The target is the ribonuclease E inhibitor RraB from Kribbella.

Target sequence: MTVEDVVAAQLEMTDGTWGALRGEGVVEGSLLRLDFTFLGGEEGAAEELKRALSGEVAVVQVSAHQTGVFRKRRVWLVTGTTEPRPVSLPALREWVERLVRLGDQYGMEFDGWGAEVPST

Starting nanobody binder, numbered sequentially along the chain: QVQLVESGGGLVQAGGSLRLSCAASGSVLPISELGWYRQAPGKQREVVATSTSDGITNYADSVKGRFTISRDNDKNTVDLQMNNLKPEDTADYYCRARIRIRPDTSLYYWGQGTQVTVSS

Modelled complex:
Amino acid sequence: MTVEDVVAAQLEMTDGTWGALRGEGVVEGSLLRLDFTFLGGEEGAAEELKRALSGEVAVVQVSAHQTGVFRKRRVWLVTGTTEPRPVSLPALREWVERLVRLGDQYGMEFDGWGAEVPST
Amino acid sequence: QVQLVESGGGLVQAGGSLRLSCAASGSVLPISELGWYRQAPGKQREVVATSTSDGITNYADSVKGRFTISRDNDKNTVDLQMNNLKPEDTADYYCRARIRIRPDTSLYYWGQGTQVTVSS
């Protein structure tokens, strides 16, 4: 629907994810590499979003996948990871909202995020 | 807190075999994927083989037919049987655990690594 509806839904999901991260031992201030995925139907949009992200993330790339068995569709992904950064719920909410809005600006749907925690 | 401990690395002559083992502990949630990655000096870390908790495996093209991944869900271990080893298999080998904390979000953990050296 609206970008505001998407932001609200993603922030609610982020609140839940923070709780699960705490259950796995992540605390406020933990350093994590965050990863993200965007989806879209247009290669040009994906390439522009990649360019917009390139100055602020460690890695970003565009890839294509075909979906559907009977009627094949091309889906373009923008995926990437950040440098390690300290996390907190407010920081994660701000980061997710910004990515959702950036994706919307380029006609790309924010599909989700994850994290990497170094083992001892 | 999740911990991964690798073992089984060493020096072996070309054509030989090694078995790597990885034991995972400390996860509150089921580990959805365990896998082996490797990194040769000056190169990026690359996937070698992965195994999901429901038995789906995937292999890099360079190791298909020579390496076999096996997973024990009860012990939270994953082994990599490496046969017909070649000098180009020389690398540090790392275990990675994926924990799906939400349907759209994963948390990743790495082991400290075990060295494999294959001599001519």

All structures and binding effects here are computed predictions that only experiments could confirm.

## Design 1

Problem. Binder Tyr109, in the CDR3 loop, hydrogen-bonds to the backbone of target Glu24 and rests against Val117. Would you estimate that Y109R strengthens, weakens or preserves binding?

Solution. Preserves it, by this estimate, so the starting design remains the current lead. Arginine keeps the Val117 contact but loses the hydrogen bond, and binder Thr105 stops packing against target Trp113. A new bond from binder Arg45 to target Ser119 may compensate.

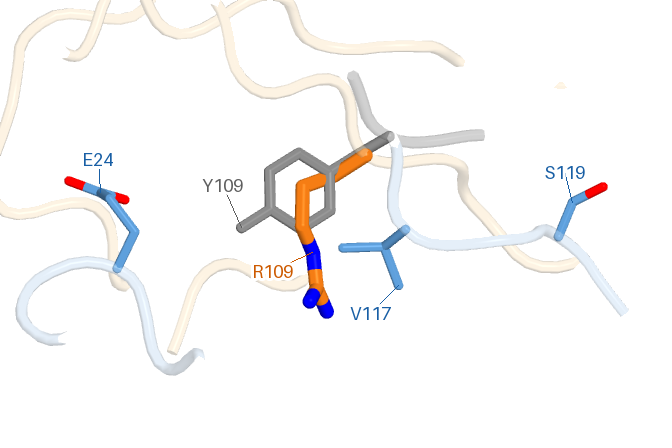
Y109R, with the old side chain gray, the new one orange, and target Glu24, Val117 and Ser119 blue. Each close-up shows one of several predicted models, with close polar atoms joined by dashes; a bond that most other predictions lack is treated as absent in the text.

## Design 2

Problem. Binder Leu107, in CDR3, nestles against target Leu21, Glu24 and Ala115. Say we introduce L107F: gain, loss or no real change in binding?

Solution. A large predicted loss. No reliable bound structure emerges. The aromatic ring may be too bulky for this spot between the target's helix and strand.

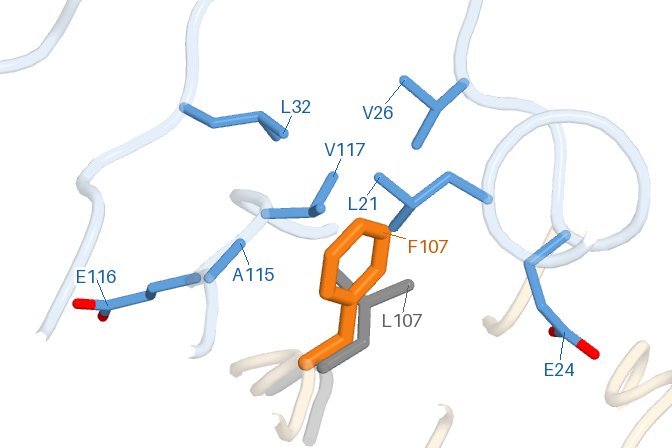
L107F overlaid on the earlier pose, near target Leu21, Glu24 and Ala115.

## Design 3

Problem. Binder Thr105, in CDR3, touches target Thr17 and Trp113 and hydrogen-bonds to the latter's backbone. Is binding impaired by T105I?

Solution. Yes, severely, in the prediction, and the binder's placement becomes uncertain. Isoleucine has no hydroxyl, so it probably leaves a target backbone group without a partner.

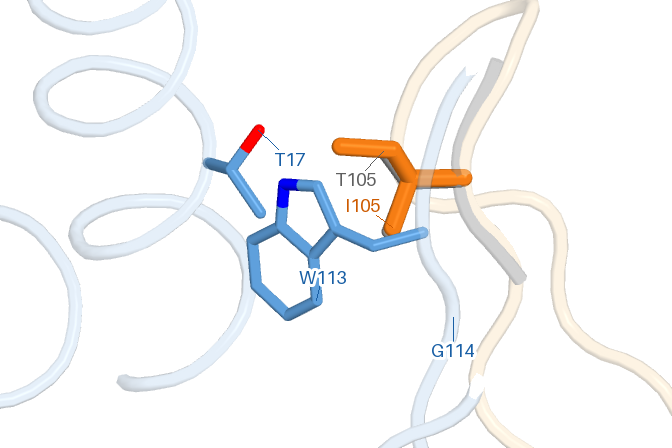
T105I beside target Thr17, Trp113 and Gly114.

## Design 4

Problem. Binder Ile99, in CDR3, only grazes target Glu24. What does I99E do to affinity?

Solution. Reduces it sharply, as modelled, leaving no trustworthy complex. The new carboxylate might repel Glu24, or the loop might need isoleucine to hold its shape.

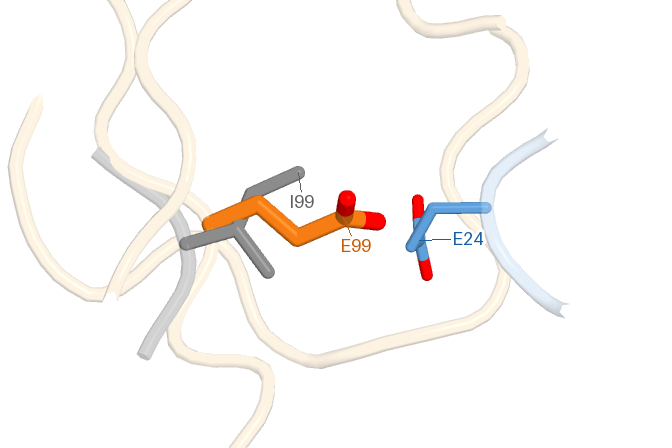
I99E overlaid on the earlier pose, near target Glu24.

## Design 5

Problem. L107M replaces the binder leucine lying against target Leu21, Glu24 and Ala115. What is your best estimate: stronger, weaker or preserved binding?

Solution. Much weaker, by this estimate, with no dependable binding geometry. Methionine is hydrophobic too, but longer and more flexible, suggesting that leucine's compact, branched shape matters.

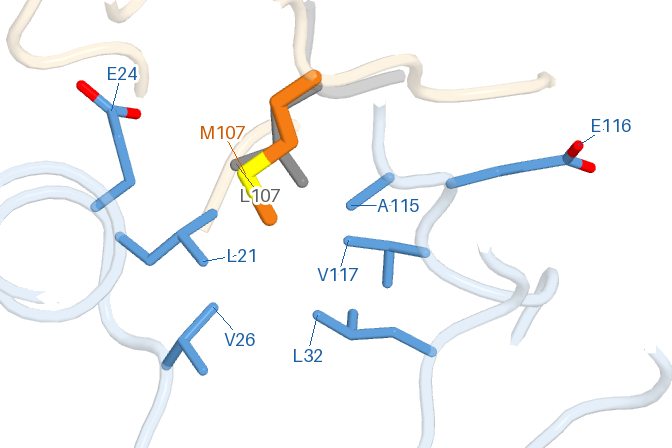
L107M among target Leu21, Glu24, Ala115 and Val117.

## Design 6

Problem. Say we engineer Y109M, removing the binder tyrosine that bonds to the backbone of target Glu24 and touches Val117. Gain, loss or no real change?

Solution. No real change is predicted, and the current lead stays. The hydrogen bond goes, as does packing of binder Ile101 and Thr105 against target Thr17 and Trp113, respectively. Methionine still touches Val117, which may suffice here.

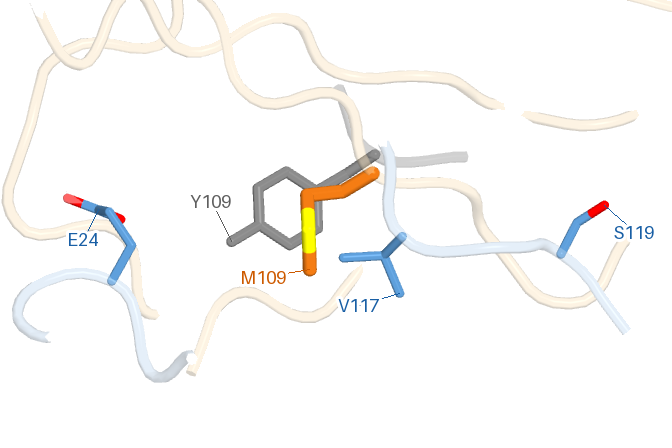
Y109M with target Glu24, Val117 and Ser119.

## Design 7

Problem. Binder Ser27, in CDR1, makes only glancing contact with target Glu24. Is binding impaired by S27G?

Solution. No, predicted binding is preserved, though the mutation is not kept. Glycine also brushes Glu24, and binder Gln1 now meets target Gly25. The serine side chain apparently contributes little.

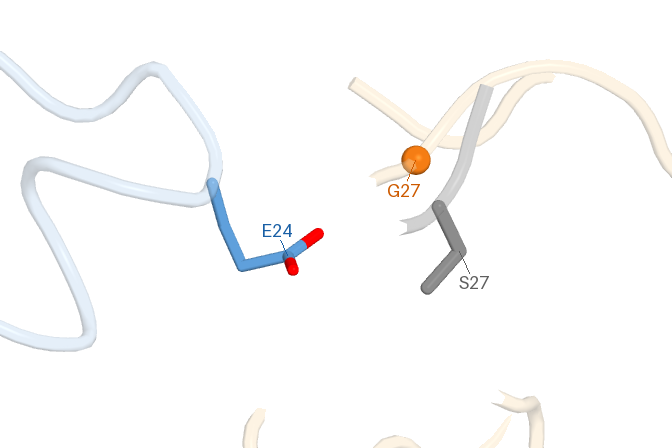
S27G near target Glu24.

## Design 8

Problem. Binder Thr105 sits against target Thr17 and Trp113, bonding to the Trp113 backbone. What does T105N do to affinity?

Solution. Raises it, as computed, and this becomes the current lead. Asparagine keeps those contacts and adds a hydrogen bond to Thr17, so its amide plausibly helps by bridging helix and strand.

Binder Asp104 also gains a bond to target Gln10 and contact with the like-charged Asp111. Meanwhile, binder Val28 and Leu29 lose their backbone bonds to target Glu24, and binder Ile101 leaves target Thr17.

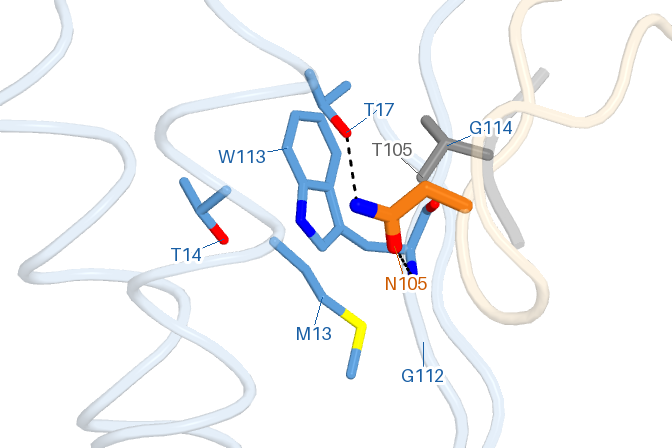
T105N among target Met13, Thr17 and Trp113.

## Design 9

Problem. The backbone of binder Ser106, in CDR3, hydrogen-bonds to those of target Trp113 and Ala115. Would you expect S106P to strengthen, weaken or preserve binding?

Solution. It weakens binding greatly, by this estimate, and no convincing complex forms. Proline lacks a backbone NH and restricts the chain, which likely disrupts pairing with the target strand.

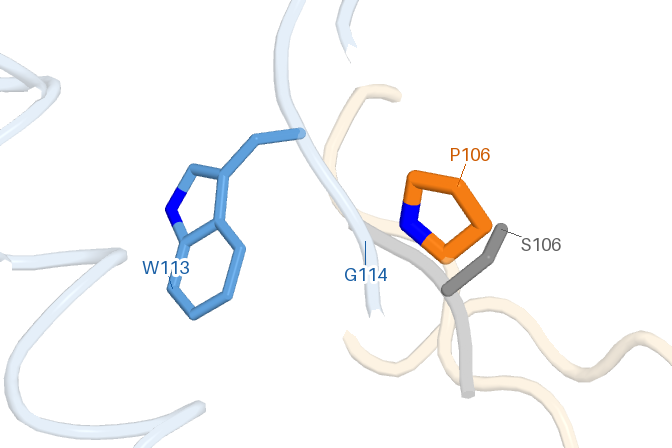
S106P beside target Trp113 and Gly114.

## Design 10

Problem. In the current lead, binder Tyr109 hydrogen-bonds to target Glu24 and leans on both Glu24 and Val117. Say we introduce Y109R now: gain, loss or no real change?

Solution. A large predicted loss, without a reliable pose. The same mutation is tolerated in Design 1. Perhaps tyrosine matters more once CDR1 no longer bonds to Glu24, so tolerance need not carry over between leads.

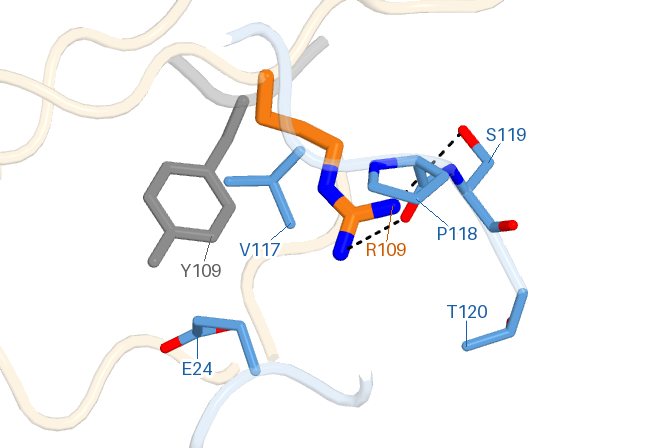
Y109R with target Glu24, Val117 and Pro118.

## Design 11

Problem. Binder Asn105 touches and hydrogen-bonds to both target Thr17 and Trp113. Is binding impaired by N105G?

Solution. Yes, predicted binding is badly impaired. Glycine scarcely reaches either residue, consistent with a need for a polar side chain here. Binder Tyr108 also loses its bond to target Asp35 and its packing against Glu116, although binder Leu107 gains contact with target Ala20.

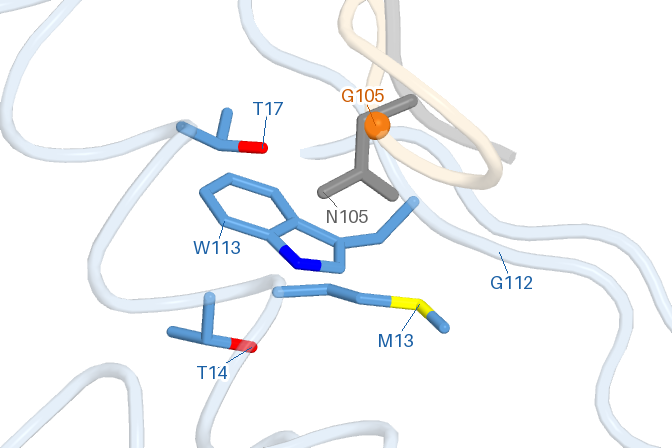
N105G near target Met13, Thr17 and Trp113.

## Design 12

Problem. Binder Asp104, in CDR3, bonds to target Gln10, pairs backbones with Trp113, and touches Met13 and the negatively charged Asp111. What does D104E do to affinity?

Solution. Reduces it, as modelled. Glutamate still touches Met13 and Asp111 but loses both hydrogen bonds, and binder Tyr108 loses its bond to target Asp35. The longer acid seems to retain the repulsion with less to offset it.

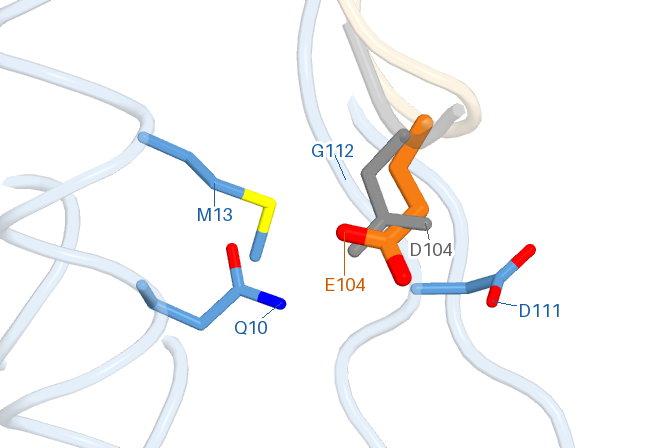
D104E beside target Gln10, Met13 and Asp111.

## Design 13

Problem. N105L replaces the binder asparagine linking target Thr17 to the Trp113 backbone. By your estimate, is binding strengthened, weakened or preserved?

Solution. Greatly weakened, by this estimate, and the binder cannot be placed with confidence. Leucine is close to asparagine in size, so this result, like those for isoleucine and glycine, points to side-chain hydrogen bonding as the requirement.

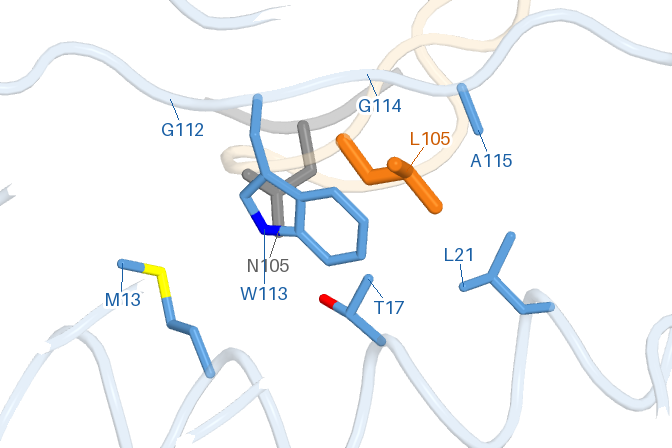
N105L among target Thr17, Leu21 and Trp113.

## Design 14

Problem. Binder Tyr108, in CDR3, bonds to target Asp35, lies along Gly114 to Glu116, and pairs backbones with Ala115 and Val117. Binder Tyr109 engages target Glu24 and Val117. Say we combine Y108I and Y109N: gain, loss or no real change?

Solution. A large computed loss, with the bound arrangement unresolved. Removing both rings and their hydroxyls probably costs packing and hydrogen bonds, but neither mutation can be blamed individually.

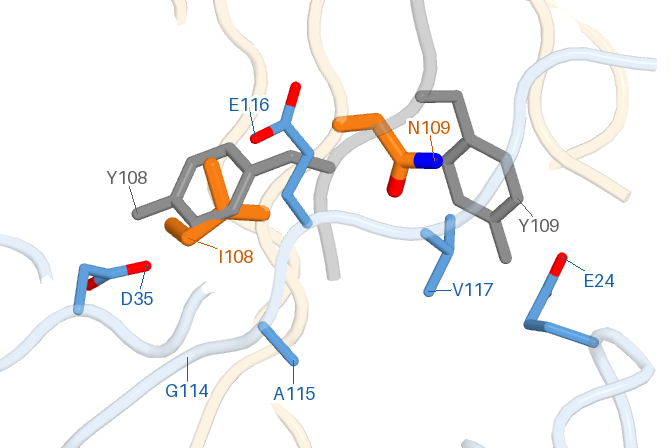
Y108I and Y109N with target Glu24, Asp35, Glu116 and Val117.

## Design 15

Problem. In CDR3, binder Arg102 touches target Met13, while binder Leu107 touches target Leu21 and Val117. Is binding impaired by R102F together with L107R?

Solution. Yes, heavily, according to the prediction, which yields no credible pose. A charge in leucine's hydrophobic niche is a plausible cause, given the earlier substitutions there, but R102F may also contribute.

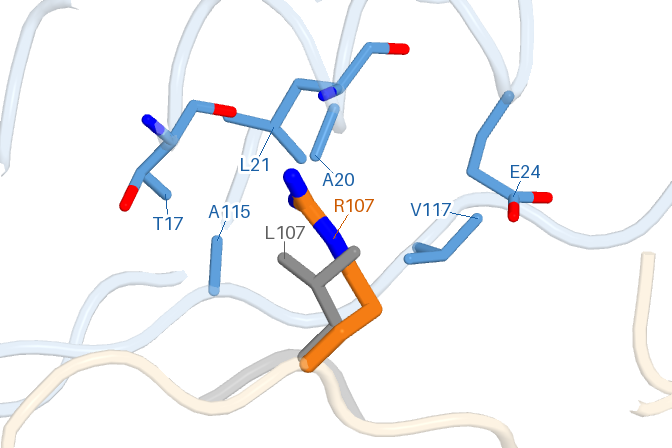
L107R overlaid on the earlier pose, near target Leu21, Glu24 and Val117.

## Design 16

Problem. Binder Asp104 bonds to target Gln10 and the Trp113 backbone while touching Met13 and Asp111. What does D104S do to affinity?

Solution. Raises predicted affinity, so D104S joins T105N in the current lead. Serine trades the old hydrogen bonds for one to the Asp111 backbone, and binder Tyr108 loses its bond to target Asp35. Relief of charge repulsion, which glutamate cannot offer, likely outweighs these losses.

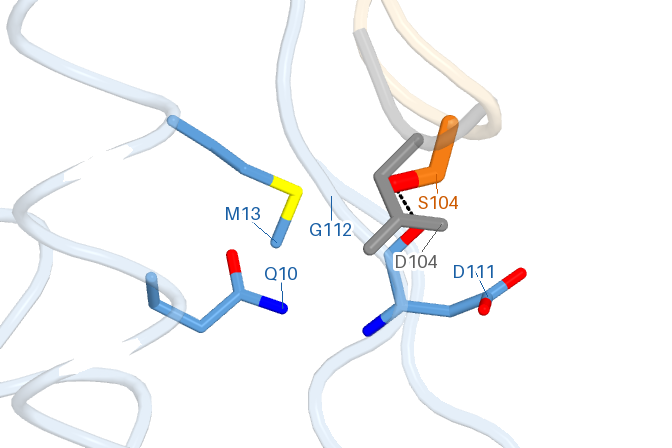
D104S beside target Gln10, Met13 and Asp111.

## Design 17

Problem. Binder Val28, in CDR1, has no lasting target contact, and binder Arg102 now only skims target Met13. Would you estimate that V28K with R102Q strengthens, weakens or preserves binding?

Solution. Strengthens, by this estimate, and both mutations enter the current lead. Gln102 settles against Met13, while Lys28 makes no consistent contact. A neutral side chain may suit the methionine better, but the two effects cannot be separated.

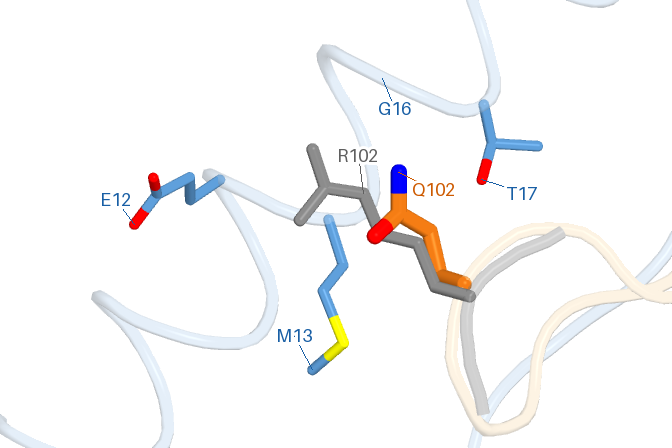
R102Q near target Glu12, Met13, Gly16 and Thr17.

## Design 18

Problem. Binder Ser32, in CDR1, has no persistent contact with the target. Say we engineer S32Y: gain, loss or no real change?

Solution. No real change is predicted, so the current lead stands. Binder Leu107 picks up contact with target Ala20, but the tyrosine itself seems too distant to matter.

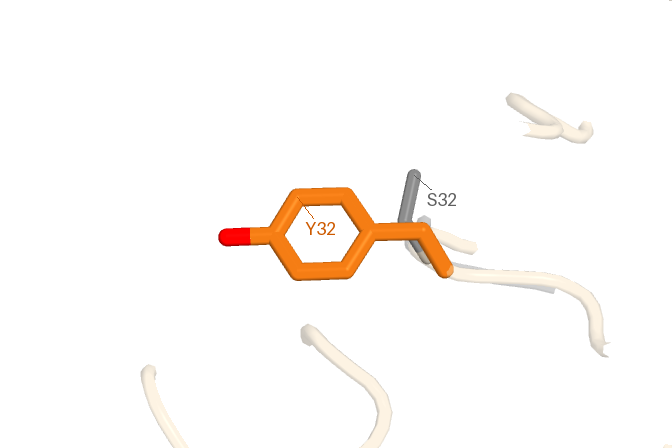
S32Y, with no target residue close enough to be drawn.

## What the predictions favor

The best design carries V28K, R102Q, D104S and T105N. Its interface is modelled with confidence, and it is predicted to bind far better than the start.

Final sequence: QVQLVESGGGLVQAGGSLRLSCAASGSKLPISELGWYRQAPGKQREVVATSTSDGITNYADSVKGRFTISRDNDKNTVDLQMNNLKPEDTADYYCRARIRIQPSNSLYYWGQGTQVTVSS

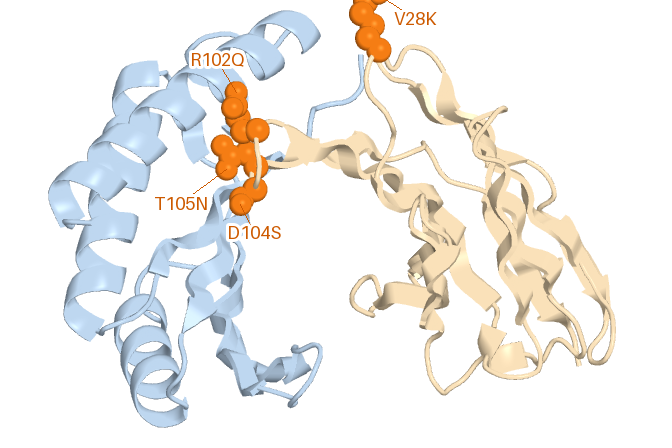
The final complex, with the target pale blue, the binder pale orange and the mutated side chains as orange spheres.

The predictions favor a CDR3 that runs along the target's strand, with binder Ser106 and Tyr108 pairing backbones with target Trp113, Ala115 and Val117. Binder position 105 needs a hydrogen-bonding side chain, and asparagine, which bonds to both target Thr17 and Trp113, is the best tried. Position 104 prefers small, neutral serine beside target Asp111, and position 107 prefers leucine against target Leu21 and Val117.

Around this core, the modelled interface retains both binder tyrosines, with Tyr109 bonding to target Glu24, while framework Trp110 bonds to target Glu116. Binder Gln102 against target Met13 is favored too, though tested only alongside Lys28.

The predictions argue against proline at binder position 106, acids at 99 or 104, glycine or hydrophobic residues at 105, bulkier or longer side chains at 107, and replacing Tyr109 once Asn105 is present.